Designing a minibinder against a bacterial deaminase domain

The surface covered by this binder had a helical part and a loop part. The helices offered a tryptophan and small or aliphatic side chains, bordered by charged residues, while the loops presented phenylalanine, tyrosine, histidine and lysine. Both belonged to the target, a bacterial CMP/dCMP-type deaminase domain-containing protein.

Target sequence: MQLNKHMALAKRASYKSKSKWKIGAAIIKKNKLLASAHNINKTHPKFGSGDYHMLHAEGHAIWKAIRAGHDISGATMYVYRENQNLAKPCPCCMALIREHGIKEVIYTKG

Starting binder, 78 residues: NREEEIGELMAKIMRLLFEMYRNPNMSVEEVLDAAVELYKKAGPREVYEVFMMAYNFGMKKLVLRVKKRFERRVKALQ

The binder's first helix lay along the target's helices, from Pro91 to Trp63. Its third and fourth helices covered the loop around target Phe47, with the third also reaching Trp63. All structures and binding effects described here came from computation, and none was measured. A script chose substitutions in the binder, and each mutant was compared with the reference, meaning the best design up to that point.

1. Phenylalanine in place of Gly7 was expected to reduce affinity. This first-helix glycine had only grazed target Pro91, Cys92 and Ala95, and the mutant could not be placed on the target with confidence. There may have been no room for a ring so close to the target helix. The starting design stayed the reference.

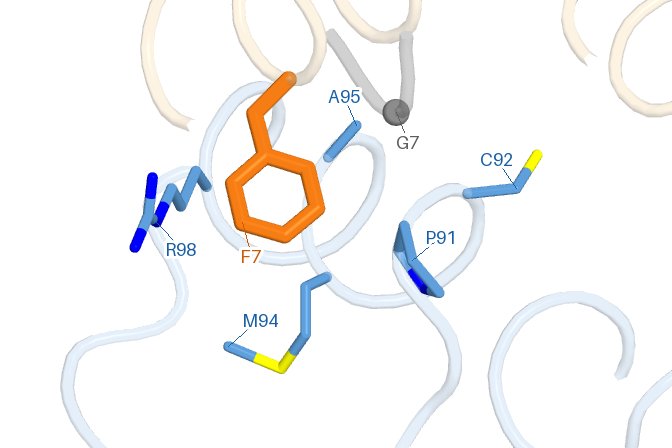
Phenylalanine (orange) in place of Gly7 (gray), with target Pro91, Cys92, Met94, Ala95 and Arg98 in blue. Dashes in these pictures mark polar contacts in a single prediction; some don't hold up in repeat predictions, and the text doesn't count them.

2. Glutamate in place of Asn56 was predicted to be tolerated, with no real gain. In the third helix, asparagine had rested against target Leu55. Glutamate kept that contact and added a salt bridge to target Lys42 and a hydrogen bond to His44. The cost of stripping water from a charged group may have offset these bonds, and the substitution was not kept.

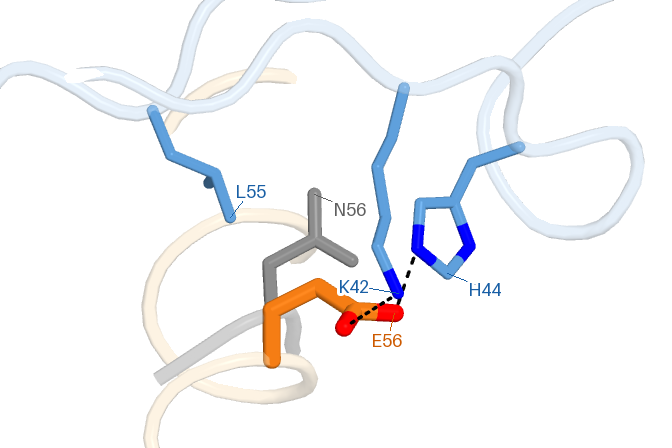
Glutamate in place of Asn56, beside target Lys42, His44 and Leu55.

3. Alanine in place of Gly7, together with aspartate in place of Asn56, was computed to be about neutral. Alanine settled against target Pro91, while aspartate touched target Lys42 and Leu55 and hydrogen-bonded to His44. Binder Lys67 lost its hydrogen bond to the backbone of target Lys46. Gains and losses may have balanced, and the reference was unchanged.

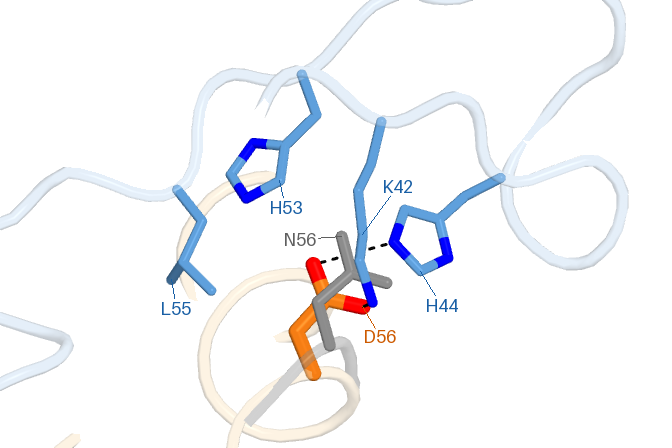
Aspartate in place of Asn56, with target Lys42, His44, His53 and Leu55.

4. Glutamine in place of Met10 was expected to enhance affinity greatly. Both side chains lay against target Cys92, so the local contact did not explain the gain. Farther off, binder Tyr48 met target Phe47 and binder Tyr55 hydrogen-bonded to target Lys46, while binder Asn56 left target Leu55. A polar amide may have suited this first-helix site better, or let the binder settle differently. This mutant became the reference.

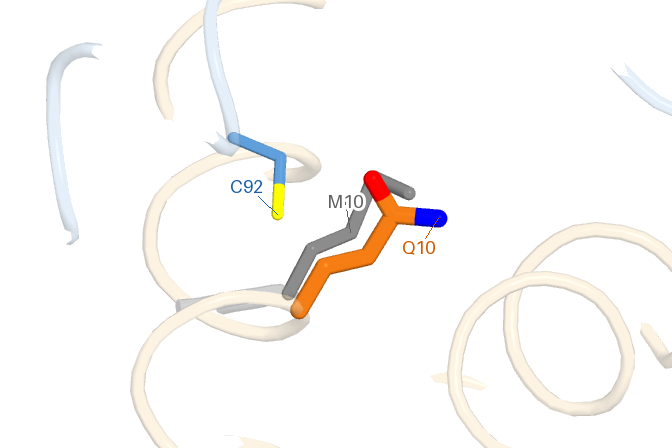
Glutamine in place of Met10, next to target Cys92.

5. With valine in place of Phe18, the mutant was expected to be a weaker binder and was dropped. The ring had reached from the first helix to target Trp63, Ile66 and His100, whereas valine met only Glu99. The binder shifted, breaking the salt bridge between its Glu8 and target Arg98. A short, branched side chain probably could not fill the ring's space.

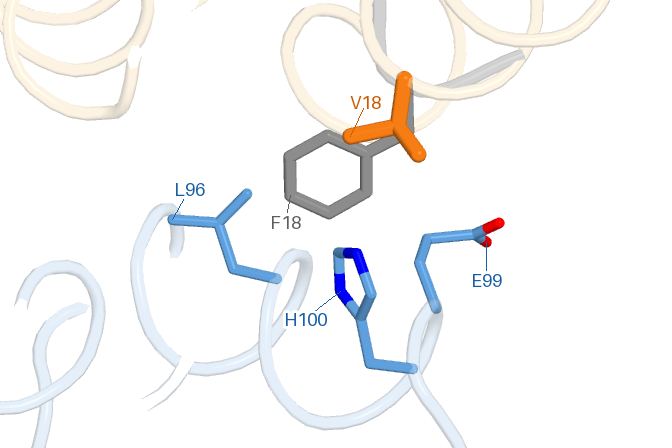
Valine in place of Phe18, near target Leu96, Glu99 and His100, with the old binder laid onto the new pose.

6. Methionine in place of Leu17 and leucine in place of Phe57 were together computed to be unfavorable. Binder position 17 made no lasting target contact with either side chain. At the end of the third helix, Phe57 had lain against target Gly59, His60 and Trp63, and leucine traded Gly59 for Leu55. Binder Tyr55 also lost its hydrogen bond to target Lys46. Neither substitution was kept.

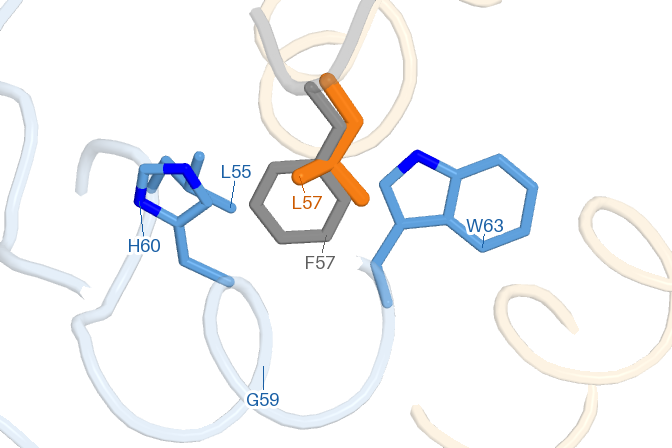
Leucine in place of Phe57, among target Leu55, Gly59, His60 and Trp63.

7. Combining glutamine in place of Glu49 with leucine in place of Phe57 was predicted to be very damaging. Glu49, in the third helix, had touched target Tyr52 and His53, but glutamine retained only Tyr52. Leucine again gave up target Gly59, and binder Met52 moved from target Tyr52 to His53. This rejected mutant alone could not show which substitution mattered more.

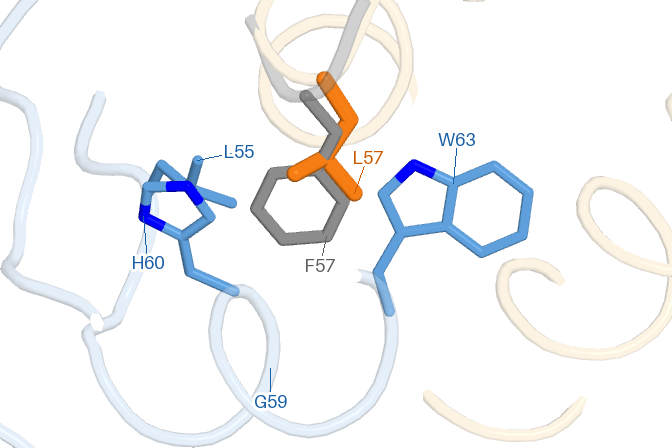
Target Leu55, Gly59, His60 and Trp63 around leucine in place of Phe57.

8. A mutant with phenylalanine in place of Arg15 and leucine in place of Phe18 was far inferior by the score, so the reference stood. The new phenylalanine touched target Glu99 but could not reproduce arginine's salt bridge to it. Leucine held on to target Trp63 while losing Ile66 and His100. Lost charge pairing and thinner packing along the first helix may both have contributed.

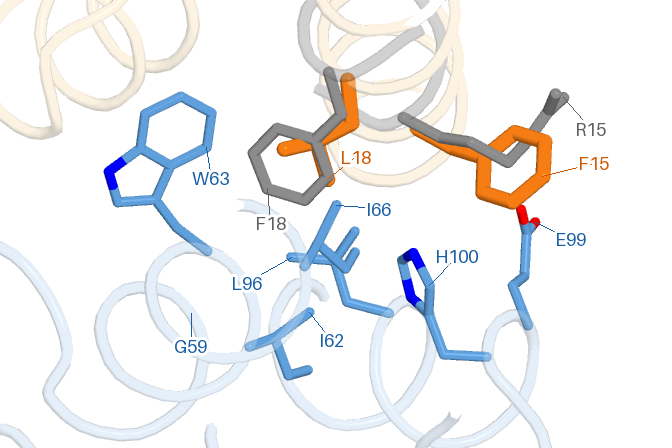
Phenylalanine in place of Arg15 and leucine in place of Phe18, with target residues including Trp63, Ile66, Glu99 and His100.

9. Phenylalanine in place of Glu8, paired with leucine in place of Met53, was expected to reduce affinity sharply. The salt bridge from Glu8 to target Arg98 gave way to a ring against Ala95. Met53 had only brushed target Leu55 and Cys92, whereas leucine pressed against target Met54 and His56. The added nonpolar contact apparently did not repay what was disturbed, and both substitutions were discarded.

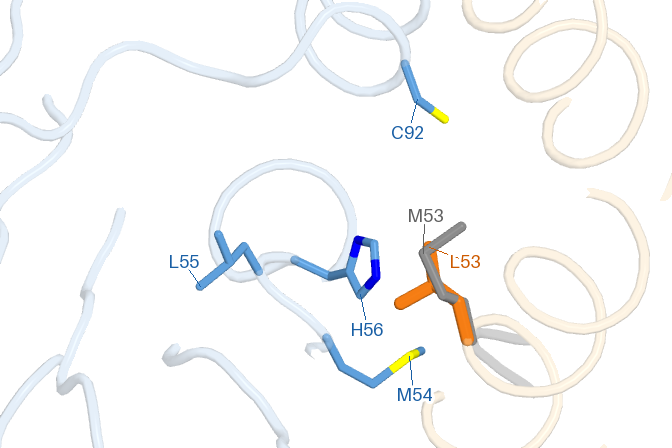
Leucine in place of Met53, with target Met54, Leu55, His56 and Cys92.

10. On its own, leucine in place of Phe57 was computed to be highly unfavorable and was not kept. It once more exchanged target Gly59 for Leu55, and binder Tyr55 and Asn56 lost hydrogen bonds to the target loop. Glycine leaves the backbone exposed, and a flat ring probably covered it better than leucine could. This substitution was enough to account for the setbacks in mutants 6 and 7, though the contacts did not explain why mutant 6 suffered less.

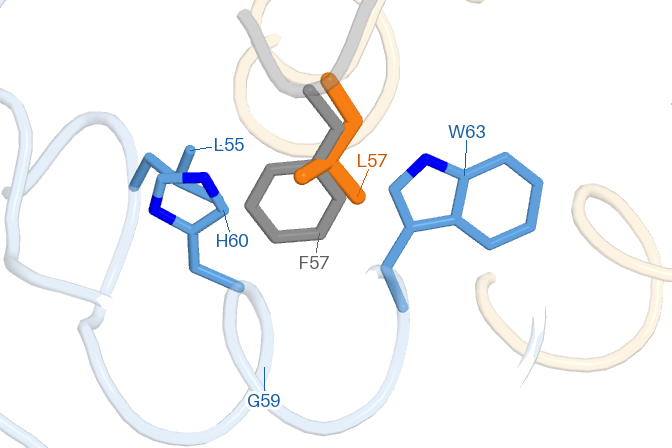
Leucine in place of Phe57, shown with target Leu55, Gly59, His60 and Trp63.

11. Tryptophan in place of Glu3 and glutamate in place of Lys12 gave what was expected to be a much weaker binder. Tryptophan leaned on target Pro91, which Glu3 had scarcely reached, and binder position 12 remained at the fringe of target Glu99. Binder Tyr48, Tyr55 and Asn56 lost interactions with the target loop. Repulsion between the glutamates or the bulk of tryptophan may have been responsible, and the pair was dropped.

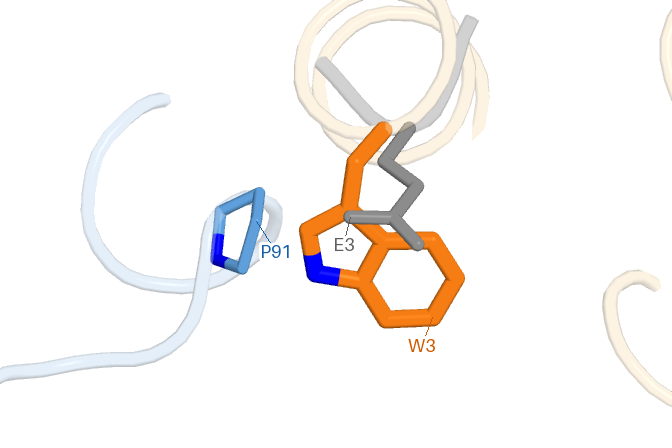
Tryptophan in place of Glu3, beside target Pro91.

12. Arginine in place of Glu8, with tryptophan in place of Tyr55, was predicted to be damaging. The charge reversal removed the salt bridge to target Arg98 and left arginine skimming Ala95 and Glu99. Tryptophan still covered target His44 and Phe47, but touched Lys46 without tyrosine's hydrogen bond. Either lost polar interaction could have mattered, and the reference stayed.

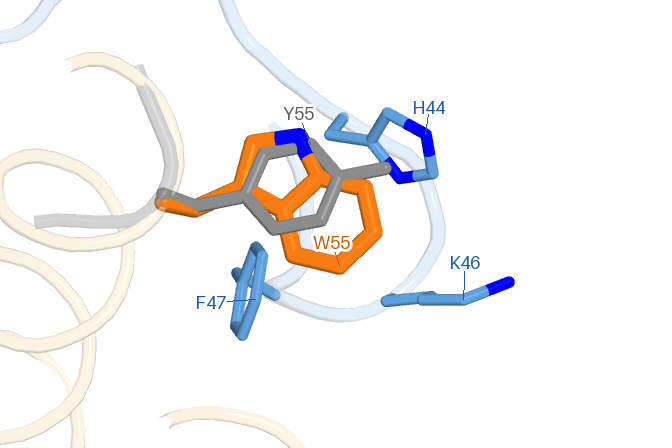
Tryptophan in place of Tyr55, with target His44, Lys46 and Phe47.

13. Tyrosine in place of Arg15 plus valine in place of Phe18 was computed to be strongly unfavorable. Both new residues lay against target Glu99, without the earlier salt bridge or the ring contacts with target Trp63, Ile66 and His100. The binder shifted as in mutant 5. The larger penalty than with valine alone suggested that arginine had value of its own. Neither substitution was carried forward.

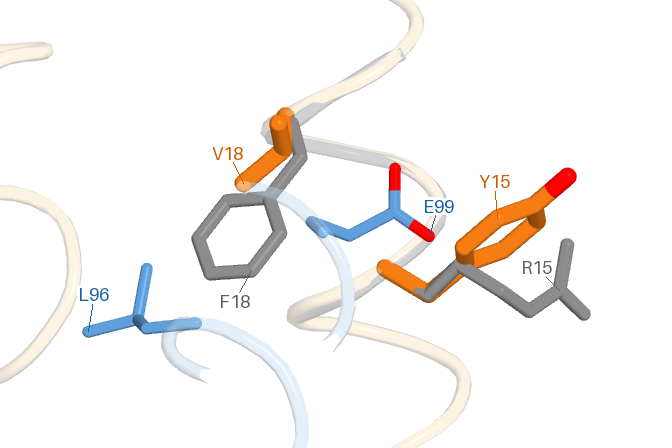
Tyrosine in place of Arg15 and valine in place of Phe18, near target Leu96 and Glu99, with the old binder laid onto the new pose.

14. The mutant carrying tyrosine in place of Lys12 and glutamine in place of Tyr55 was much inferior by the score and was set aside. Neither new side chain held a steady contact with the target. The binder shifted, and its Glu8, Gln10 and Ala11 lost contacts. Lys12 had been marginal while Tyr55 had covered target His44 and Phe47, so losing that ring was a plausible cause, although it was not tested alone.

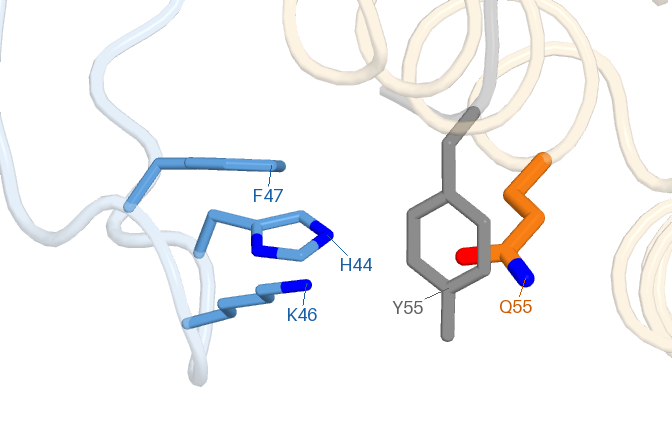
Glutamine in place of Tyr55, with target His44, Lys46 and Phe47.

15. Leucine in place of Arg22, together with glutamine in place of Glu49, was predicted to be advantageous. Arg22 had touched target Ile66 from the first helix, whereas leucine rested on Trp63. Glutamine gave up glutamate's contacts with target Tyr52 and His53. Nonpolar packing on the tryptophan may have helped, as may removing a charge near the loop, but the two were not separated. This mutant became the reference.

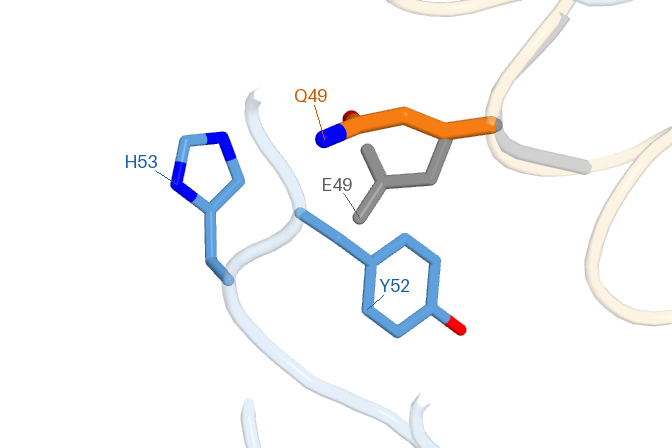
Glutamine in place of Glu49, with target Tyr52 and His53.

16. Leucine in place of Met52 and threonine in place of Val63 were expected to leave affinity about unchanged. Leucine kept methionine's contacts with target Thr43, Phe47 and Tyr52 but lost His44. In the fourth helix, threonine met target Phe47 as valine had. The hydrogen bond to target His44 passed from binder Asn56 to Tyr55. Similar sizes probably preserved most of the fit, and the reference was retained.

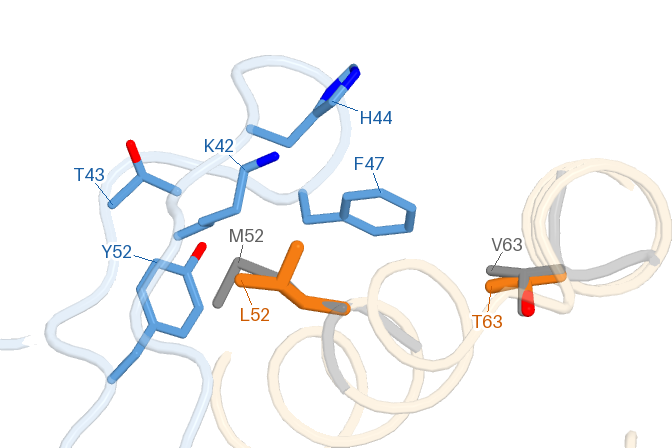
Leucine in place of Met52 and threonine in place of Val63, with target Lys42, Thr43, His44, Phe47 and Tyr52.

The best design overall was mutant 15, with glutamine in place of Met10, leucine in place of Arg22 and glutamine in place of Glu49. It was expected to be a much stronger binder than the starting design, and its interface was predicted with confidence.

Final binder: NREEEIGELQAKIMRLLFEMYLNPNMSVEEVLDAAVELYKKAGPREVYQVFMMAYNFGMKKLVLRVKKRFERRVKALQ

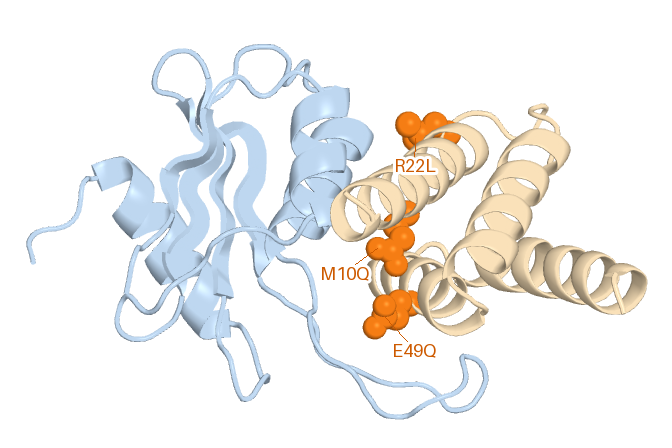
The whole final complex, with the target in pale blue, the binder in pale orange and the side chains that differ from the start as orange spheres.

On the target's helices, the predictions favored aromatic rings around Trp63. Binder Phe18 also reached target Ile66, Leu96 and His100, and binder Phe57 covered target Gly59 and His60. Binder Tyr21, Leu22 and Met59 completed the packing on the tryptophan, although Leu22 was favored only as a pair with Gln49. Nearby, the preferred design set Ala11 and Met14 against target Leu96, a polar Gln10 against target Cys92 and a positive Arg15 against target Glu99.

On the loop, the predictions favored keeping binder Tyr55 over target His44 and Phe47, with binder Tyr48, Phe51, Met52, Val63 and Lys67 gathered around that same phenylalanine. Binder positions 52 and 63 accepted a pair of similarly sized replacements, and position 56 accepted an acid without benefit.

The predictions argued against a bulky ring at binder position 7 and smaller aliphatic residues at 18 or 57. Mutants that replaced binder Glu8, Arg15 or Tyr55 also fared poorly, though each carried a second substitution, and the Glu8 salt bridge was absent from the final model. Extra contacts alone were a poor guide: the favored designs kept the central rings and the Arg15 charge pair while changing the residues around them.